# A nanobody against a bacterial nucleotidyltransferase domain protein

The starting design is a nanobody (VHH) of 123 residues that rests its three CDR loops on a mostly helical surface of its target, a bacterial polymerase beta nucleotidyltransferase domain-containing protein. All structures and binding effects described here are computed rather than measured.

Target sequence: MGLKTFDISLWEKAIEDEYKKREKERLEILQKSVKTLKTYFKGKGVRRVFLAGSILEEGRFYPFSDIDVVVDGPIEGYFKTLSELEELLERSVDLIELEKCKFKDCIEKKGLKII

Starting nanobody: QLQLQESGPGLVKPSETLSLTCTVSGGSVDEIFYYWSWIRQPPGKGLEWIGHILLFGLTKYNPSLENRVTISVDTSKNQFSLKLSSVTAADTAVYYCARSSVFVRNPLGFDYRGQGTLVTVSS

Here is the predicted structure of the unmutated complex.
Amino acid sequence: MGLKTFDISLWEKAIEDEYKKREKERLEILQKSVKTLKTYFKGKGVRRVFLAGSILEEGRFYPFSDIDVVVDGPIEGYFKTLSELEELLERSVDLIELEKCKFKDCIEKKGLKII
Amino acid sequence: QLQLQESGPGLVKPSETLSLTCTVSGGSVDEIFYYWSWIRQPPGKGLEWIGHILLFGLTKYNPSLENRVTISVDTSKNQFSLKLSSVTAADTAVYYCARSSVFVRNPLGFDYRGQGTLVTVSS
């Protein structure tokens, strides 16, 4: 039995298992994010809320990835909102005001609308 | 236990839109780790993946069809649907709805499939 052949098979399985682990986490975080954001922004006077970025993309969400949250409407206290979202989601959030976003069309076409 | 059933017209005129619905029983279309897919088999040919829909309406389509395909989900009815616009005779096929795990990266790697419904495109 050659170490080279055996090592390649184990290495390929390890890569696949890591991919599945990251995808499992991406989808779990996505589900938590949709639920949390829907509850958090209910009754806060915003018009629309989107998720965007790598959380929506197969294979593109890593442990270091932020949750990109885009809000159309007035945010009462930007830094307070950011801090509360990060606490609820237990992860870094990139809180983006849609009116200030250079990628508004992309968000509206490719983002996941929550509200 | 999980069952998938296709429904819709079996005959569609050229240039019109093919519309099918898949009713899911014994499971839920909003389950987090499953793709809900449309697949077709033209006469005498292999299976062709059309596309799928995932949690909250995230979709992916076969690039050869993406300009004509819309897949949608109705969680209140536990259904998902296919619309294929501007059909021609080449779109005549048996159409299947299917479920597959997000962890299986083969688009034809489904674990449950409907019985299929023949759609004929003819004048």
């Amino acid at each position: 039995m050659g170490l080279k052949t055996f090592d390649i098979s184990l290495w390929e399985k390890a890569i696949e298992d890591e991919y599945k682990k990251r995808e499992k986490e991406r989808l779990e975080i996505l589900q938590k994010s949709v639920k949390t954001l829907k509850t958090y922004f209910k009754g806060k006077g915003v018009r629309r809320v989107f998720l965007a970025g790598s959380i929506l993309e197969e294979g593109r969400f890593y442990p270091f990835s932020d949750i990109d949250v885009v809000v159309d409407g007035p945010i009462e206290g930007y830094f307070k909102t950011l801090s509360e979202l990060e606490e609820l989601l237990e992860r870094s959030v990139d809180l983006i005001e849609l009116e200030k976003c250079k990628f508004k069309d992309c968000i509206e076409k490719k983002g996941l609308k929550i509200i | 236990q999980l069952q998938l059933q296709e429904s819709g017209p079996g005959l569609v005129k050229p240039s019109e839109t093919l519309s099918l619905t898949c009713t899911v029983s014994g499971g839920s279309v909003d389950e987090i780790f499953y793709y809900w897919s449309w697949i077709r088999q033209p006469p005498g040919k292999g299976l062709e993946w059309i596309g799928h829909i995932l949690l909250f309406g995230l979709t992916k389509y076969n690039p050869s069809l993406e300009n004509r395909v819309t897949i949608s989900v109705d969680t209140s009815k536990n259904q998902f649907s296919l619309k294929l616009s501007s059909v021609t005779a080449a779109d005549t096929a048996v159409y299947y709805c299917a479920r597959s795990s997000v962890f299986v990266r083969n688009p034809l790697g489904f674990d449950y499939r409907g019985q299929g419904t023949l759609v004929t495109v003819s004048s």

Numbering runs sequentially along each chain and follows no antibody scheme. In CDR1, I32 lies against target L27, E28 and Q31, and F33 against target K24, L27 and E28. In CDR2, F56 covers target L30, Q31, V34 and L112, L58 meets target L56, and K60 forms a salt bridge with E58 in a target loop. In CDR3, V102 touches target L27, F103 lies across target K20 and K24, and R105 pairs with target E16 while resting on target Y19.

Each step mutates the parent, meaning the best design so far, and is compared with it.

## The helical face and its hydrophobic edge

Step 1 changes F to Y at position 33 in CDR1, and the variant is predicted to behave much like the parent. The ring still lies against target K24 and E28, gaining a hydrogen bond to E28 and losing contact with target L27. The polar gain may offset the nonpolar loss. The parent keeps F33.

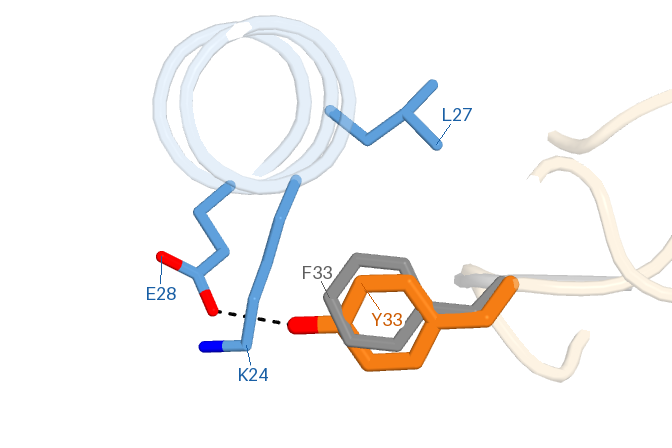
F to Y at position 33, with the old side chain in gray, the new one in orange, and target K24, L27 and E28 in blue. The close-ups each come from a single predicted structure, whose polar contacts are dashed; a bond that most other predictions lack is treated as absent in the text.

In step 2, F to L at position 56 in CDR2 makes the predicted interaction weaker. Phenylalanine spans target L30, Q31, V34 and L112, whereas leucine keeps no lasting contact. Both are hydrophobic, so the ring's reach and flat shape probably matter. F56 stays.

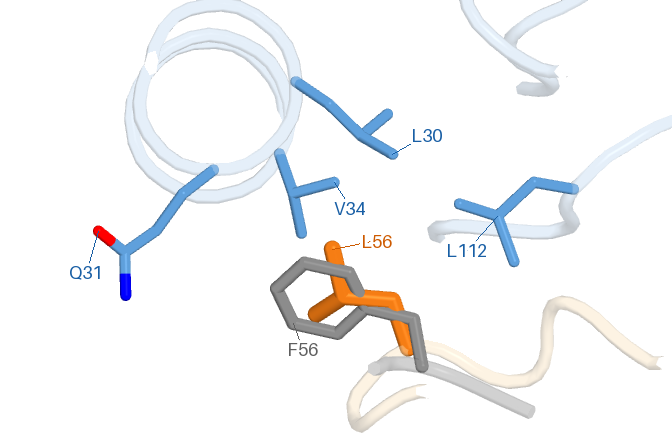
F to L at position 56, beside target L30, Q31, V34 and L112.

Step 3 combines F to V at position 33 with R to L at position 105 in CDR3, and the modelled hold on the target is far looser. The variant cannot be placed reliably, so its contacts are unknown. Valine is short for the stretch from target K24 to E28, and leucine cannot form arginine's salt bridge with target E16. Either loss could be responsible, and neither mutation is kept.

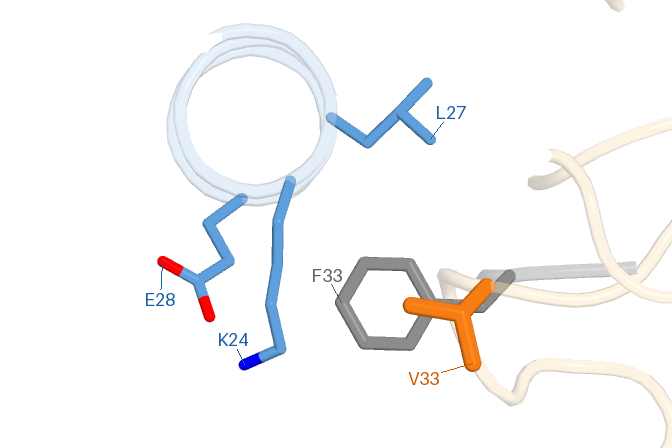
F to V at position 33, with target K24, L27 and E28.

Step 4 tries I to L at position 32 together with F to Y at position 33, and predicted binding holds about steady. Leucine covers target L27, E28 and Q31 just as its isomer does. Tyrosine again hydrogen-bonds to target E28, though its packing narrows to target K24. CDR1 appears to tolerate replacements of similar size and character. The parent is unchanged.

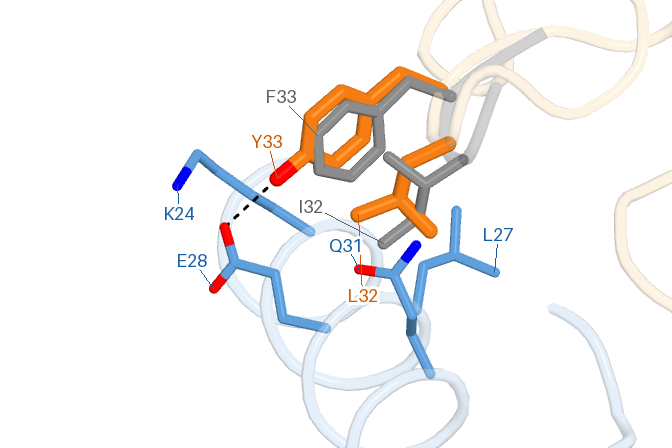
I to L at position 32 and F to Y at position 33, facing target K24, L27, E28 and Q31.

With step 5, L to I at position 55 in CDR2, computed affinity improves over the parent. Leucine only grazes target L27 and Q31, and isoleucine is just as lightly in touch with target L30 and Q31, so the contacts do not explain the gain. Branching nearer the backbone may help shape the loop beside F56. This variant becomes the parent.

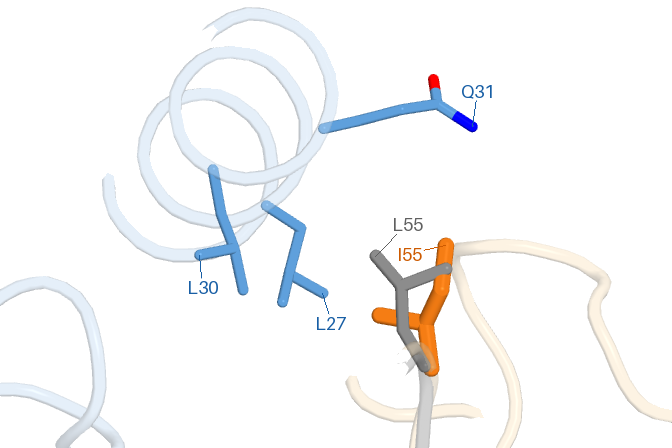
L to I at position 55, near target L27, L30 and Q31.

The step 6 variant carries I to L at position 32 and L to N at position 54 in CDR2, and its binding is predicted to be better. Position 32 keeps its contacts with target L27, E28 and Q31, and position 54 still just brushes target L27. The differences lie elsewhere: binder Y35 now rests against target E58, binder H52 hydrogen-bonds to that glutamate, and binder L58 reaches target L112. A small polar residue at position 54 might let CDR2 settle differently, although this step alone cannot separate the mutations. Both are carried forward.

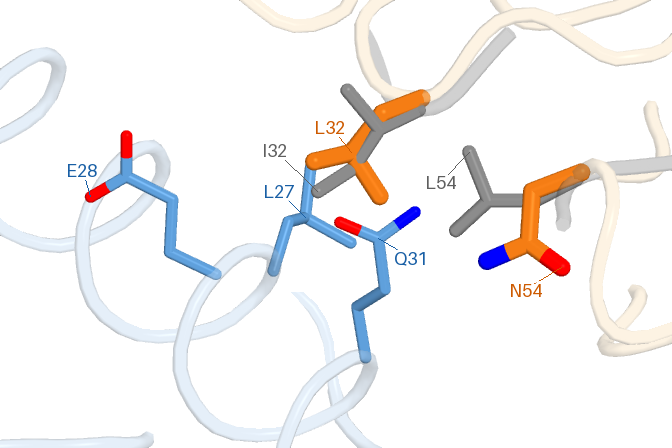
I to L at position 32 and L to N at position 54, with target L27, E28 and Q31.

## Side chains along the target helix

Step 7 changes F to D at position 103 in CDR3, and the variant is modelled as a severely compromised binder. No dependable bound arrangement emerges. Aspartate might seem a natural partner for target K20 and K24, but lysine carries its charge at the end of a long hydrocarbon chain. Phenylalanine probably lies on those chains, which a short, charged side chain would cover poorly. F103 remains.

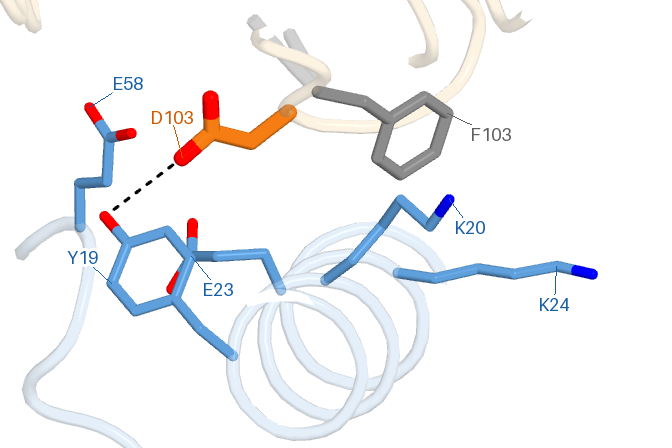
F to D at position 103, among target Y19, K20, E23, K24 and E58.

In step 8, L to Q at position 32 and F to I at position 56 make the predicted interaction much weaker. The nanobody's position on the target becomes uncertain. Glutamine puts a polar amide where leucine meets target L27, and isoleucine lacks the ring that covers target L30 and V34. Both could do harm, in unknown shares, and the pair is dropped.

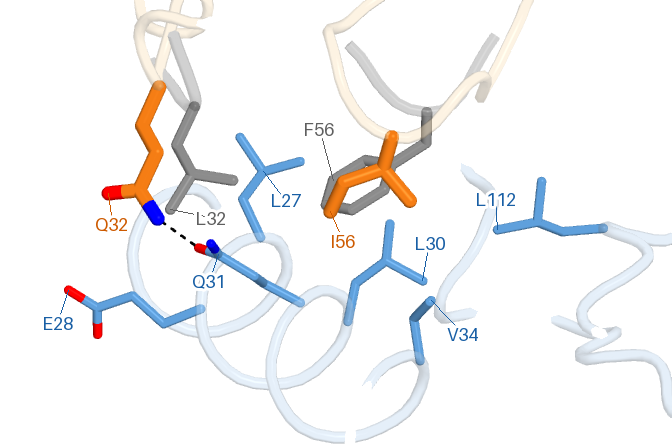
L to Q at position 32 and F to I at position 56, with target L27, E28, L30, Q31, V34 and L112.

Step 9 pairs F to W at position 33 with F to L at position 56, and the computed hold is looser. Tryptophan preserves the contacts with target K24, L27 and E28, while leucine keeps target L30 and Q31 but misses V34 and L112. Binder Y35 gains a hydrogen bond to target R26, but binder L32 loses target E28 and binder L58 loses target L112. Step 2 makes position 56 the likelier cause, without clearing tryptophan. The parent stands.

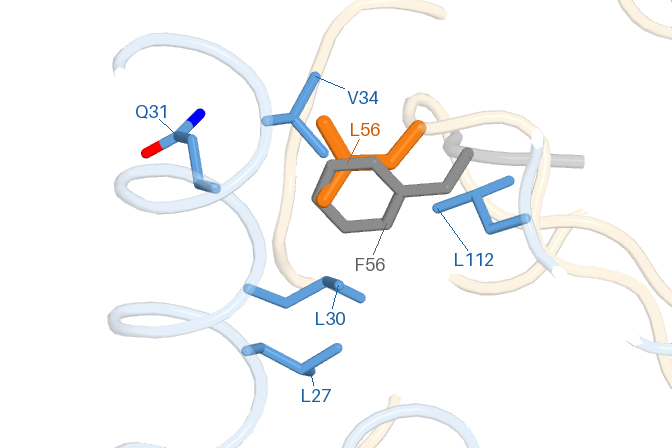
F to L at position 56, alongside target L27, L30, Q31, V34 and L112.

Step 10 tries L to H at position 32, and predicted binding drops sharply. Leucine fits against target L27, E28 and Q31, but the histidine variant yields no trustworthy complex. A rigid, polar ring seems a poor substitute for an aliphatic group next to the target's leucine. L32 is retained.

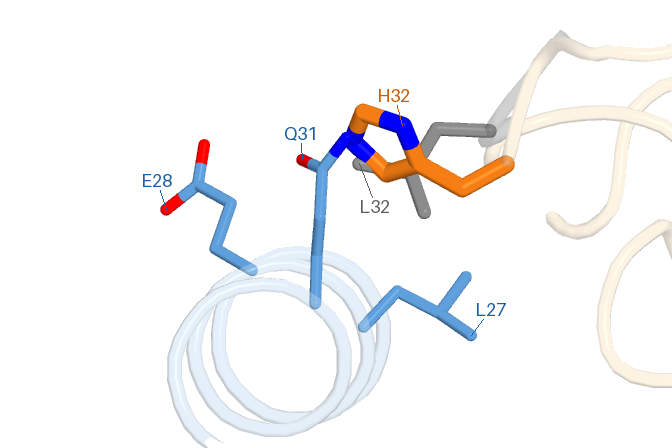
L to H at position 32, next to target L27, E28 and Q31.

With step 11, F to K at position 56, expected affinity is greatly diminished. This variant also has no well-defined placement. Lysine would bring a charge to the patch formed by target L30, Q31, V34 and L112, none of which can neutralize it, and would give up the ring's broad packing surface. The parent keeps F56.

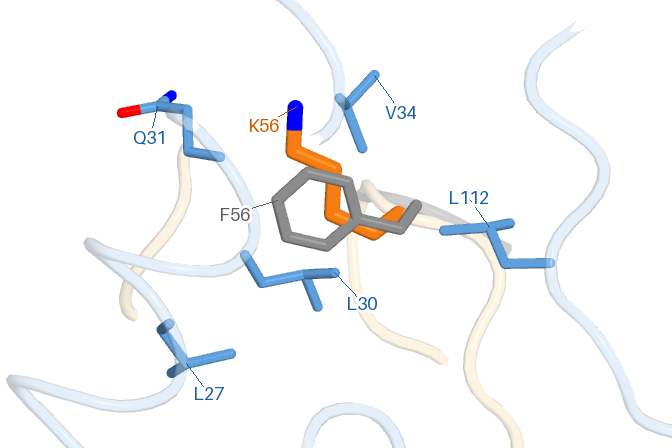
F to K at position 56, overlaid on the parent's pose with target L27, L30, Q31, V34 and L112.

The step 12 variant carries L to I at position 32, and its predicted binding is about equivalent to the parent's. Either isomer covers target L27, E28 and Q31. Because this undoes half of step 6 at no clear cost, N54 is the likelier source of that gain. Binder Y35 loses its packing on target E58, H52 its hydrogen bond and K60 its salt bridge to that residue, which cautions against giving those contacts much weight. L32 stays.

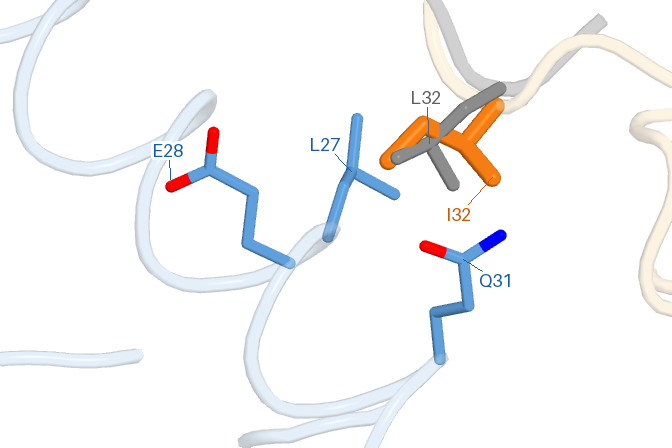
L to I at position 32, against target L27, E28 and Q31.

## Around the target's E58 loop and across the face

Step 13 changes L to F at position 58 and K to R at position 60, both in CDR2, and the variant is predicted to be a far poorer binder. Phenylalanine still meets target L56 and L112, and arginine preserves the salt bridge with target E58. Binder Y35 and H52 lose their contacts with that glutamate, but similar losses are tolerated in step 12, so the contacts do not account for so large a fall. Added bulk may disturb how CDR2 sits. Neither mutation is kept.

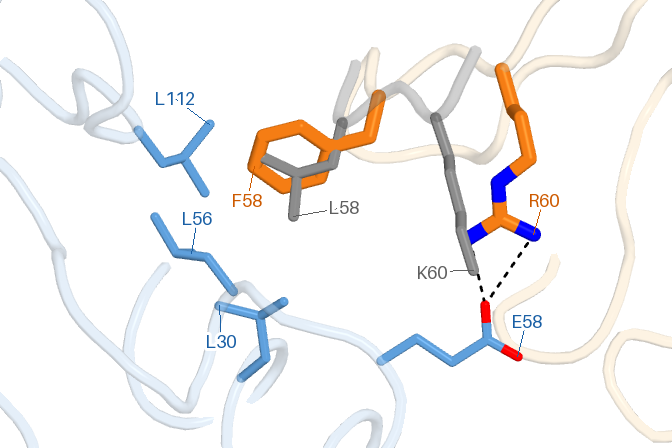
L to F at position 58 and K to R at position 60, with target L30, L56, E58 and L112.

In step 14, F to R at position 33 makes the modelled interaction much weaker. No reliable binding geometry is found. Arginine could in principle pair with target E28, but it would also put a positive charge beside target K24 and remove the aromatic ring that lies along this part of the helix. F33 remains.

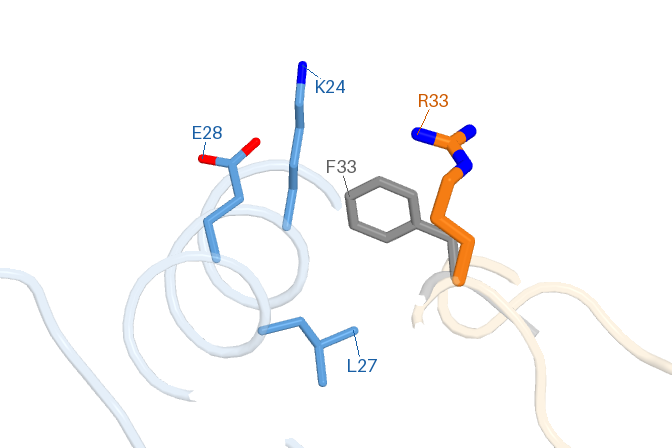
F to R at position 33, beside target K24, L27 and E28.

Step 15 combines Y to T at position 35 in CDR1 with S to R at position 100 in CDR3, and the predicted hold is tighter. Threonine gives up tyrosine's hydrogen bond and packing with target E58. Arginine just reaches that glutamate, where serine has no lasting target contact. The smaller residue may make room for a favorable positive charge near the acidic side chain, but neither mutation is tested alone. Both enter the new parent.

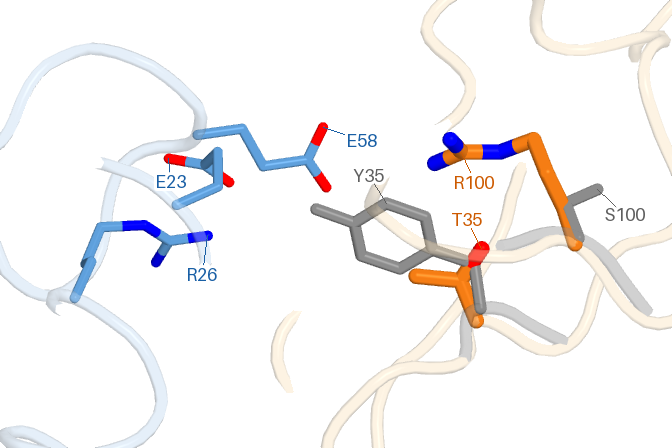
Y to T at position 35 and S to R at position 100, near target E23, R26 and E58.

Step 16 tries I to L at position 55 with F to Y at position 56, and computed binding stays about level. Position 55 loses its faint touch on target Q31. Tyrosine keeps target L30 and V34 and exchanges target Q31 for L112, consistent with this patch accepting either ring. Binder H52 gains packing on target E58 and binder R100 a salt bridge to it, while binder L32 loses target E28. Since step 5 favors I55, opposing effects may be cancelling. The parent is unchanged.

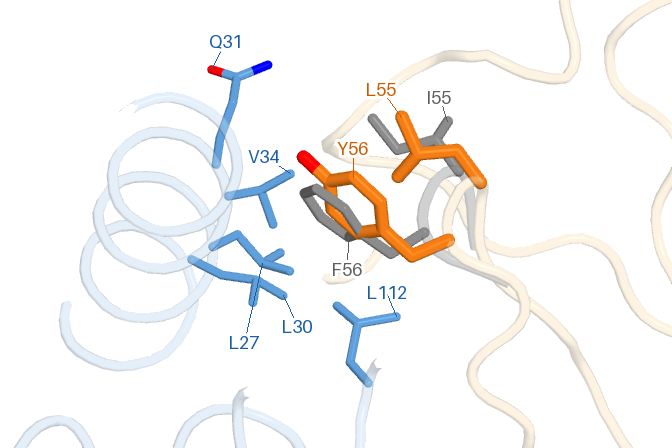
I to L at position 55 and F to Y at position 56, with target L27, L30, Q31, V34 and L112.

With step 17, K to R at position 60 and F to Y at position 103, predicted affinity is roughly retained. Arginine keeps the salt bridge with target E58 and adds packing, and binder R100 also pairs with that glutamate. Tyrosine lies on target K20 and K24 as phenylalanine does. Conserving the charge and the ring probably explains the tolerance. The result also points toward F58 as the problem in step 13, although the parents differ. Neither mutation is adopted.

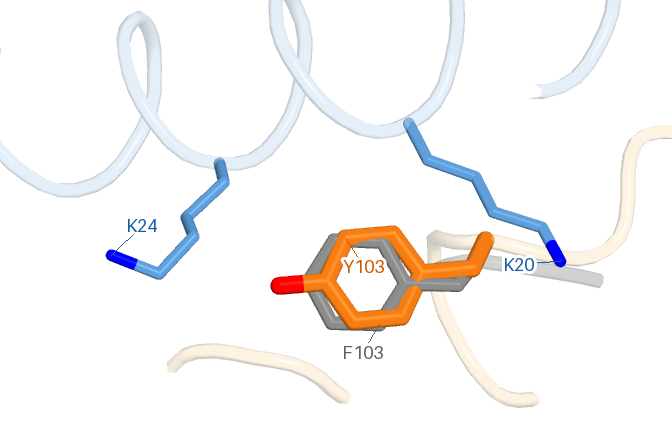
F to Y at position 103, with target K20 and K24.

The step 18 variant carries F to G at position 33 and L to V at position 58, and its binding is predicted to be far worse. The complex is too uncertain for contacts to be read. Glycine removes the side chain that covers target K24, L27 and E28 and may make CDR1 more flexible, while valine shortens the reach toward target L56. Their effects cannot be separated, and the parent stands.

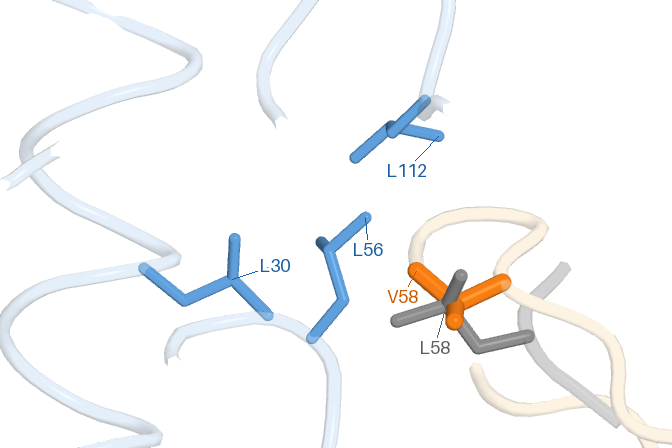
L to V at position 58, near target L30, L56 and L112.

## The whole interface

The best design is the step 15 variant, which is predicted to bind far better than the start. It carries I to L at position 32, Y to T at position 35, L to N at position 54, L to I at position 55 and S to R at position 100, and its interface is modelled with confidence.

Final nanobody: QLQLQESGPGLVKPSETLSLTCTVSGGSVDELFYTWSWIRQPPGKGLEWIGHINIFGLTKYNPSLENRVTISVDTSKNQFSLKLSSVTAADTAVYYCARRSVFVRNPLGFDYRGQGTLVTVSS

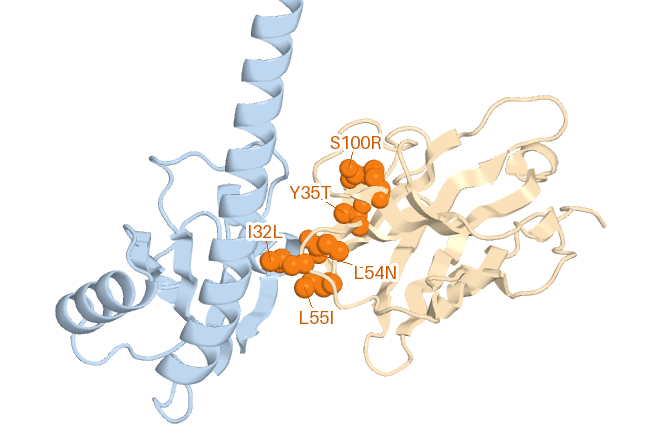
The final complex, with the target in pale blue, the binder in pale orange and the side chains that differ from the start as orange spheres.

The predictions favor a binder that lays nonpolar and aromatic side chains along the target's helical face. Position 32 suits leucine or isoleucine against target L27, E28 and Q31. Rings are favored at position 33 over target K24 and E28, at position 56 over target L30 and V34, and at position 103 over target K20 and K24. Phenylalanine serves at each, and tyrosine appears tolerated, though at positions 56 and 103 it is tested only alongside another mutation.

Around this core, the predictions favor N54 and I55 in CDR2 and the pairing of T35 with R100, even though these residues make little direct contact. The best design also keeps leucine at position 58 against target L56, H52 and a positive charge at position 60 toward target E58, V102 on target L27, and R105 paired with target E16. None of these is varied alone.

The changes to avoid are a charge in place of any of the rings, a polar residue at position 32 and a smaller aliphatic residue at position 56. On the less certain evidence of paired mutations, the predictions also disfavor shrinking position 33, resizing position 58 and removing the charge at position 105.